The target is the arrestin-like N-terminal domain-containing protein from Stentor coeruleus.

Target sequence: MSSSLSLSNDFKIRKNFSLSGSFKLEIQEFSLKLKLQEKLNLPLCKGKYFRFLVKLVNKSGIPLPKHEKLKLEAKLFTSVKPHREIIYSMNGSEILKGSKFSELVYDEKIDMHIASFKLQISDVSSNFSGFNLVVHVHENDFLQKAGFMIKPLLVKDIIVMSKERICKKLRLSK

Starting minibinder sequence: MSRRRERREEEERYERETERLVREIEEMLEELGARSPSDRMQVLFRFLRKNPDIDPIRKIEVFDEFIDRNMDDDDD

Structure prediction before any mutation:
Amino acid sequence: MSSSLSLSNDFKIRKNFSLSGSFKLEIQEFSLKLKLQEKLNLPLCKGKYFRFLVKLVNKSGIPLPKHEKLKLEAKLFTSVKPHREIIYSMNGSEILKGSKFSELVYDEKIDMHIASFKLQISDVSSNFSGFNLVVHVHENDFLQKAGFMIKPLLVKDIIVMSKERICKKLRLSK
Amino acid sequence: MSRRRERREEEERYERETERLVREIEEMLEELGARSPSDRMQVLFRFLRKNPDIDPIRKIEVFDEFIDRNMDDDDD
Repeated sequence: MSSSLSLSNDFKIRKNFSLSGSFKLEIQEFSLKLKLQEKLNLPLCKGKYFRFLVKLVNKSGIPLPKHEKLKLEAKLFTSVKPHREIIYSMNGSEILKGSKFSELVYDEKIDMHIASFKLQISDVSSNFSGFNLVVHVHENDFLQKAGFMIKPLLVKDIIVMSKERICKKLRLSK
Repeated sequence: MSRRRERREEEERYERETERLVREIEEMLEELGARSPSDRMQVLFRFLRKNPDIDPIRKIEVFDEFIDRNMDDDDD
């Protein structure tokens, strides 16, 4: 037996649920990832709510069981390195308002887990060297025990403008 | 000293930290003898799970660089 099978118990055990279901982690690439259902309509308007759906995509391997629910969190980062989390607008209020947390829940109509977000961004992207939106899954006992790792969603270069700037841009584009 | 030089230095430190994290995972691959794609992915998963203080955006960068370097059966 070579060291390739001498991984810790966390890595050596392929998990199978015999009577309630089966988990088998065989991965040549990342098997689960978060994706946007549809691209955002940019630019976003400062202080105006926007909605989006995040879906859990399974490329290969064991799907997440239908009854499992996962907690998601949205965070905002600068677009340029060093990427720093943006928590506050320039005036000190929260940069993200609305439903910063959501739950990934199985939807029978589309046969996948999906989560809904309703957010607003309270400052313009030009004040911060740009915005990247990240949505990630909070670790829980099920994920740790089953060995799932879900790739977070990254939406790069989100442009947020004031209403005045958007209106001016529309007039000039005529 | 200019703001441009400061920004470059910060960017370089940021990139070195990402590189350091990837190399740490690569050292774990060698120590554990993880050769198969499945074993390599399990080492990556364990590392990212056990390091909750790493920002999610950095975890994405570590993941992507690790995949680029380690999942194509390195030609060098």

Every structure here is a computed model of binder and target together, and every binding outcome is predicted from those models, not measured.

## Variant 1: F45A

Problem: What happens when F45A removes an aromatic ring from the binder's second helix?

Solution: Computed binding stays about level, so the starting design remains the parent sequence. Phe45 rests against the target's Phe30 and Met149, while alanine reaches only Met149. The binder shifts, bringing its Arg49 against target Gly147 and its Phe63 against Met149, which may compensate.

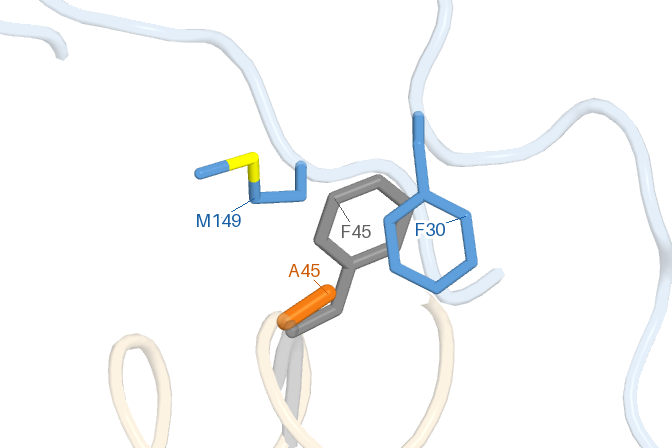
F45A beside target Phe30 and Met149, with the old side chain gray, the new one orange and target residues blue. These views use one predicted model apiece and draw its polar contacts as dashes; the text counts only contacts that most of the models share.

## Variant 2: D55S

Problem: How does D55S, which removes a negative charge from a binder loop, affect binding?

Solution: Predicted binding hardly changes. Serine keeps the contact with target Phe77 and ends a like-charge pairing with target Glu85, so that repulsion probably costs little.

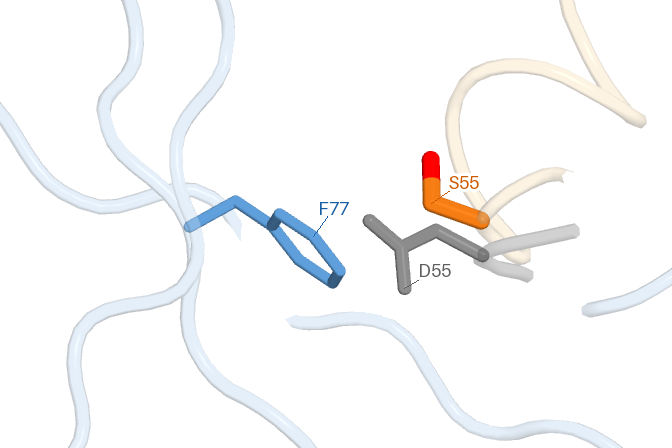
D55S next to target Phe77.

## Variant 3: E10Y

Problem: E10Y puts an aromatic ring on the binder's first helix. What follows?

Solution: Computed binding goes down. Both side chains lie against target Pro82, so the ring finds no new partner. The pose shifts, but the contacts do not explain the decline.

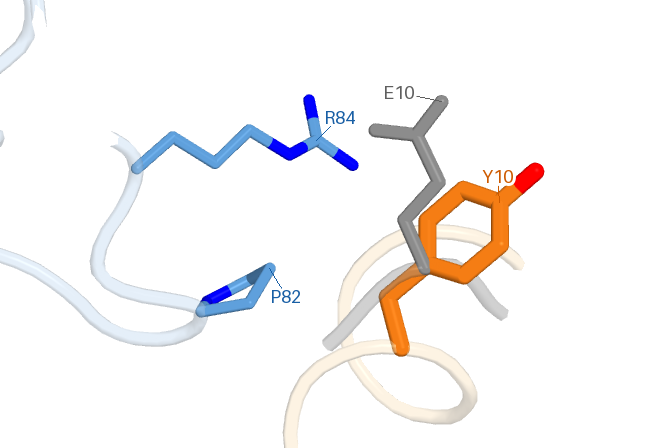
E10Y with target Pro82 and Arg84.

## Variant 4: E11D, D55H, E61S

Problem: What comes of combining E11D in the first helix, D55H in the loop and E61S in the third helix?

Solution: The combination is predicted to weaken binding sharply. In the parent sequence, Glu11 touches target Lys81, Asp55 touches target Phe77, and Glu61 hydrogen-bonds to target His83. The variant cannot be placed reliably on the target, so its contacts are unknown and no single swap can be blamed.

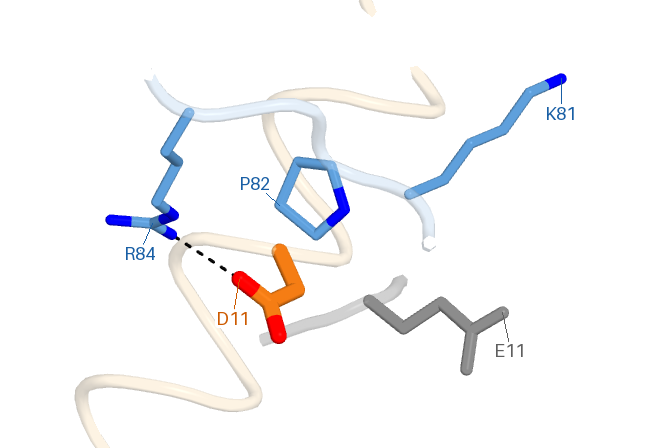
E11D near target Lys81, Pro82 and Arg84.

## Variant 5: E24Q, F45A, F63W

Problem: How does the binder fare with E24Q, F45A and F63W, one swap in each helix?

Solution: Computed binding goes up, and this variant becomes the parent sequence. Where Phe63 meets only target Lys151, the broader Trp63 covers target Met149, Ile150 and Lys151. Gln24, like the glutamate before it, has no lasting contact, and Ala45 again gives up target Phe30. Extra surface buried by tryptophan is a plausible cause, but no variant tests that swap alone.

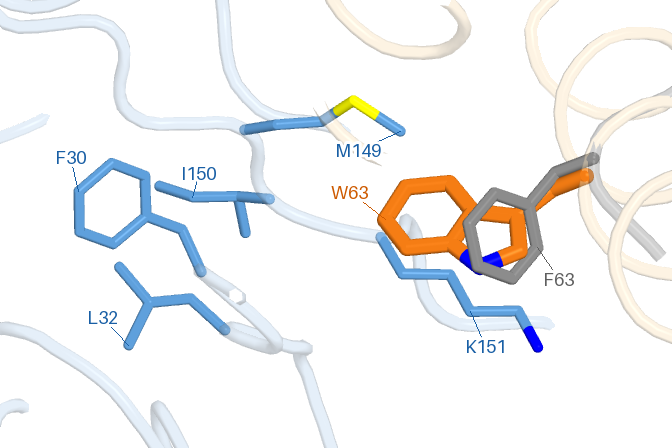
F63W among target Phe30, Leu32, Met149, Ile150 and Lys151.

## Variant 6: A45M

Problem: What does A45M do by placing a long, flexible side chain on the second helix?

Solution: It is predicted to strengthen binding and joins the parent sequence. Met45 keeps alanine's contact with target Met149 and also reaches target Phe148. The binder's Arg49 and Lys59 settle against Met149, while Arg49 loses its packing with target Glu139 and its hydrogen bond to the Phe148 backbone, and Trp63 leaves target Ile150. Methionine may mold to this nonpolar patch better than the original rigid phenylalanine, which shows no advantage over alanine.

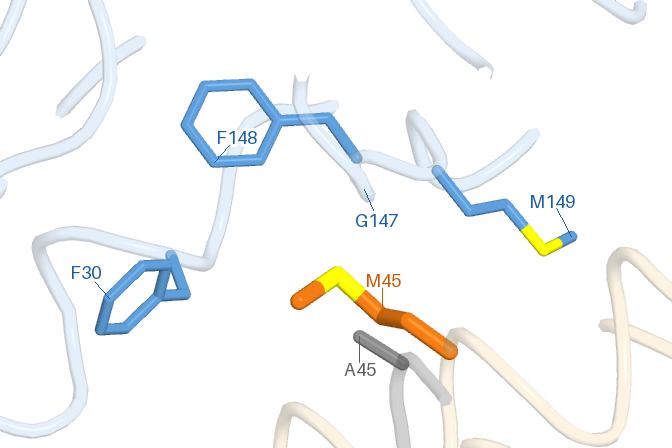
A45M with target Phe30, Gly147, Phe148 and Met149.

## Variant 7: S38G

Problem: Does it matter if S38G strips a small side chain from the second helix?

Solution: The prediction is essentially unchanged. Ser38 only grazes target Leu25, Glu29 and Phe30, and glycine just brushes target Ile27, suggesting a peripheral position.

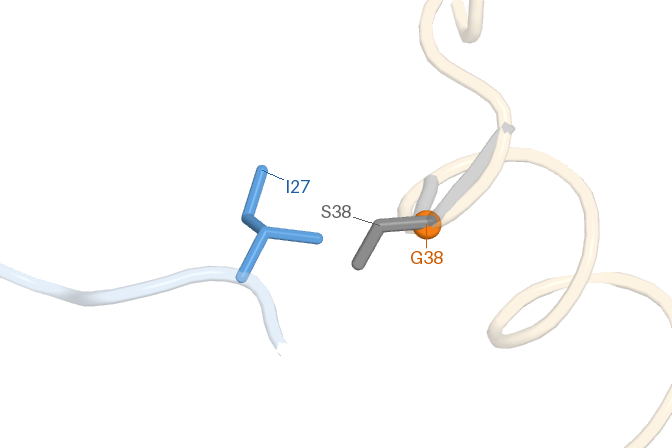
S38G beside target Ile27.

## Variant 8: E15D, M45A, F47Y

Problem: What results from E15D in the first helix together with M45A and F47Y in the second?

Solution: These swaps are predicted to weaken binding. The shorter Asp15 keeps the salt bridge to target Lys81 but no longer packs against it. Ala45 loses target Phe148, and binder position 47 has no stable contact either way. Undoing the methionine swap probably contributes, though the effects are not separated.

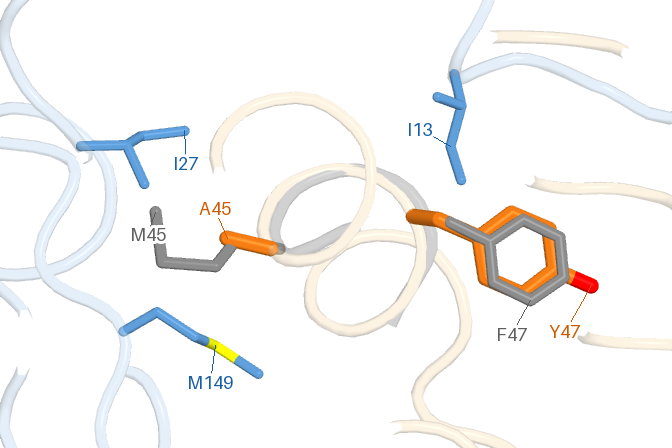
M45A and F47Y with target Ile13, Ile27 and Met149.

## Variant 9: Y14W

Problem: Y14W enlarges an aromatic side chain on the first helix. How does binding respond?

Solution: Computed binding holds steady. Tryptophan lies against target Lys81, Pro82 and His83 just as tyrosine does, so either ring seems able to cover this loop.

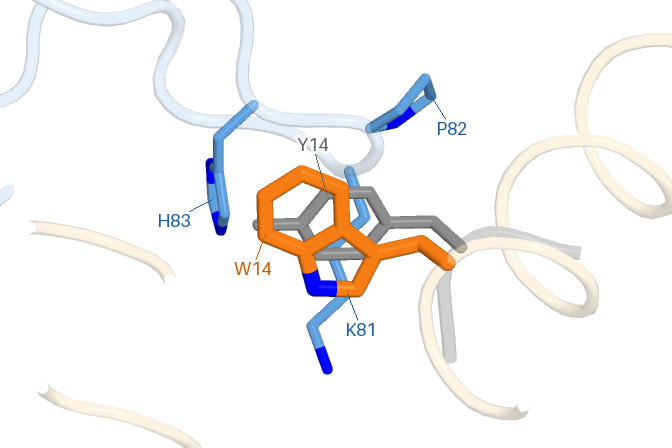
Y14W against target Lys81, Pro82 and His83.

## Variant 10: M45H

Problem: What if M45H brings a polar ring to the second helix?

Solution: There is little change in predicted binding, and Met45 stays. Histidine retains target Phe148 and Met149 and adds target Phe30, suggesting that this position need not be strictly nonpolar.

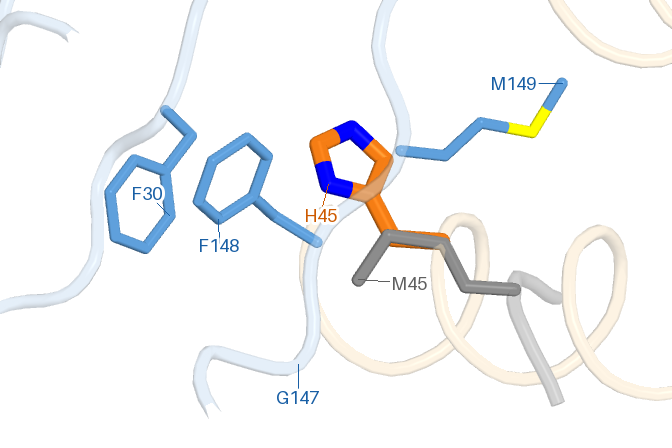
M45H among target Phe30, Gly147, Phe148 and Met149.

## Variant 11: I67V

Problem: What is the effect of trimming a third-helix side chain with I67V?

Solution: Computed binding is much the same. Neither residue has a steady contact with the target, which likely explains the tolerance.

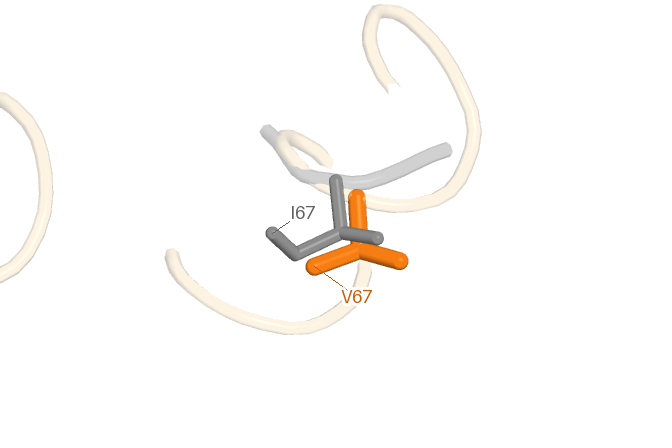
I67V, with no target residue close enough to draw.

## Variant 12: R8S

Problem: R8S removes a positive charge early in the first helix. Does binding change?

Solution: Predicted binding barely moves, although the pose shifts. Neither arginine nor serine consistently reaches the target, so this charge appears dispensable.

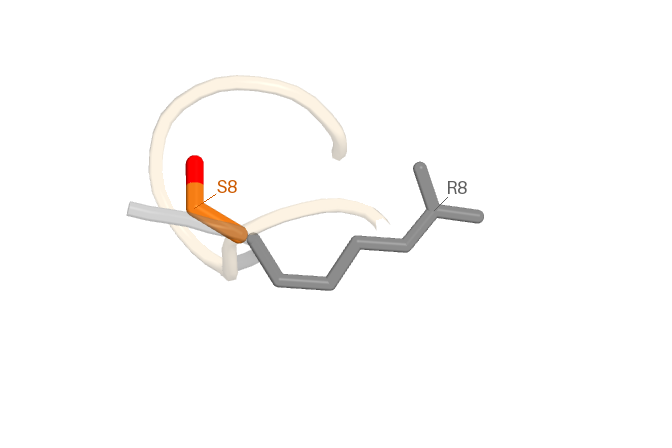
R8S, with no target residue near enough to show.

## Variant 13: D74T

Problem: What happens when D74T takes a charge from the binder's acidic tail?

Solution: Computed binding remains about even. Neither residue holds a target contact. Elsewhere, Met45 slips off target Phe148, so that contact alone may not account for methionine's benefit.

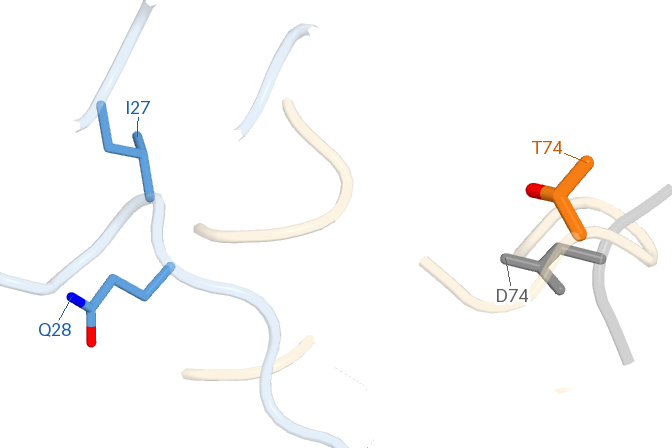
D74T with target Ile27 and Gln28.

## Variant 14: E61K

Problem: How does the charge reversal E61K play out on the third helix?

Solution: Computed binding drops. Lysine still touches target His83, but glutamate's hydrogen bond to it is gone. A carboxylate can accept a hydrogen bond from histidine and lysine's charged amine cannot, which may explain the loss.

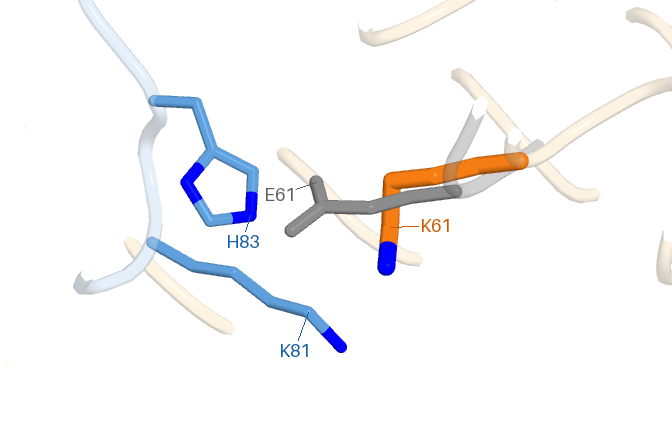
E61K near target Lys81 and His83.

## Variant 15: E11Q, Y14I, D55L

Problem: What do E11Q and Y14I in the first helix do alongside D55L in the loop?

Solution: Computed binding goes down steeply. Gln11 keeps target Lys81 and adds Pro82, but Ile14 only skims that proline, losing Lys81 and His83. Leu55 scarcely reaches target Phe77 and Glu85. As the binder shifts, its Glu15 loses the salt bridge to Lys81 and its Ile60 leaves target Leu154. The missing ring is one suspect among these changes.

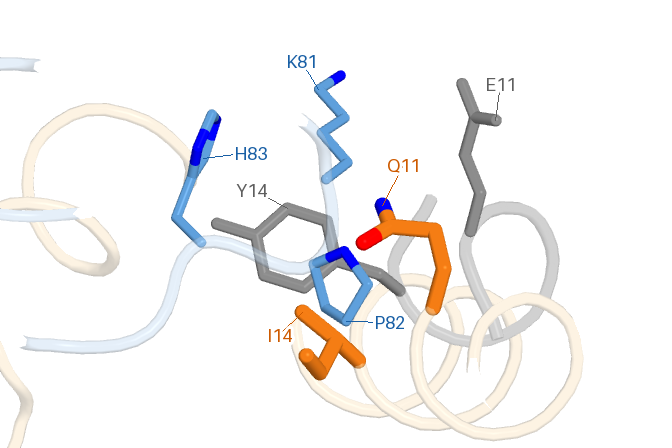
Y14I and E11Q beside target Lys81, Pro82 and His83.

## Variant 16: Y14M

Problem: What if Y14M alone exchanges that ring for a flexible chain?

Solution: The swap is predicted to weaken binding greatly. Met14 holds target Pro82 but loses Lys81 and His83, and the shifted binder also gives up contacts with target Phe148 and Met149. Since tryptophan is tolerated here, a broad aromatic face is probably what this target loop needs.

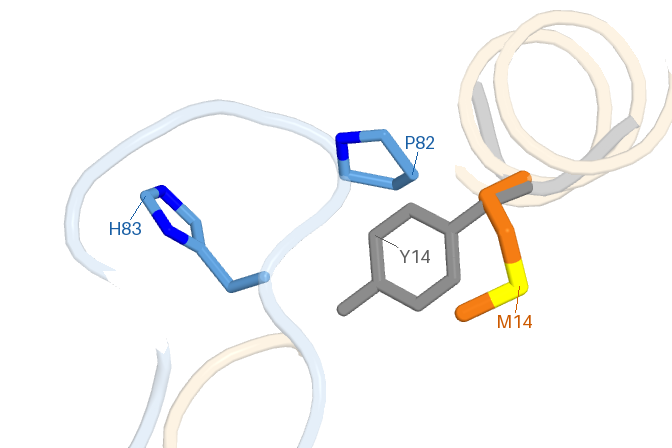
Y14M with target Pro82 and His83.

## What the predictions favor

The best design is variant 6, which carries E24Q, F45M and F63W relative to the start and has far better computed binding.

Final sequence: MSRRRERREEEERYERETERLVRQIEEMLEELGARSPSDRMQVLMRFLRKNPDIDPIRKIEVWDEFIDRNMDDDDD

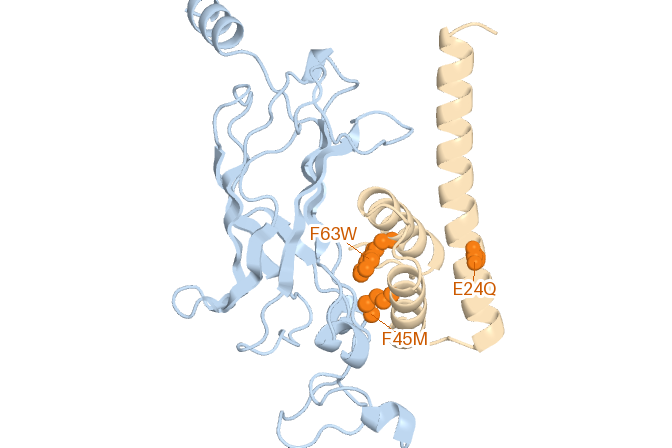
The final complex, with the target pale blue, the binder pale orange and side chains that differ from the start as orange spheres.

At the target's Lys81 to His83 loop, the predictions favor tyrosine or tryptophan at binder position 14 and a hydrogen-bonding glutamate at 61, with Glu10, Glu11 and Glu15 retained. Around target Phe148, Met149 and Lys151, they favor methionine or histidine at binder position 45 and, less certainly, tryptophan at 63.

The binder's Ile57 and Ile60 cover a largely nonpolar surface including target Phe77, Val134, Pro152 and Leu154, while its Arg49 and Asp64 form salt bridges to target Glu139 and Lys151. These binder positions are never swapped, so their importance is inferred from contacts alone.

The predictions argue against a nonaromatic residue at binder position 14, lysine at 61, tyrosine at 10 and a return to alanine at 45. The swaps tried at positions 8, 38, 67 and 74 make little difference.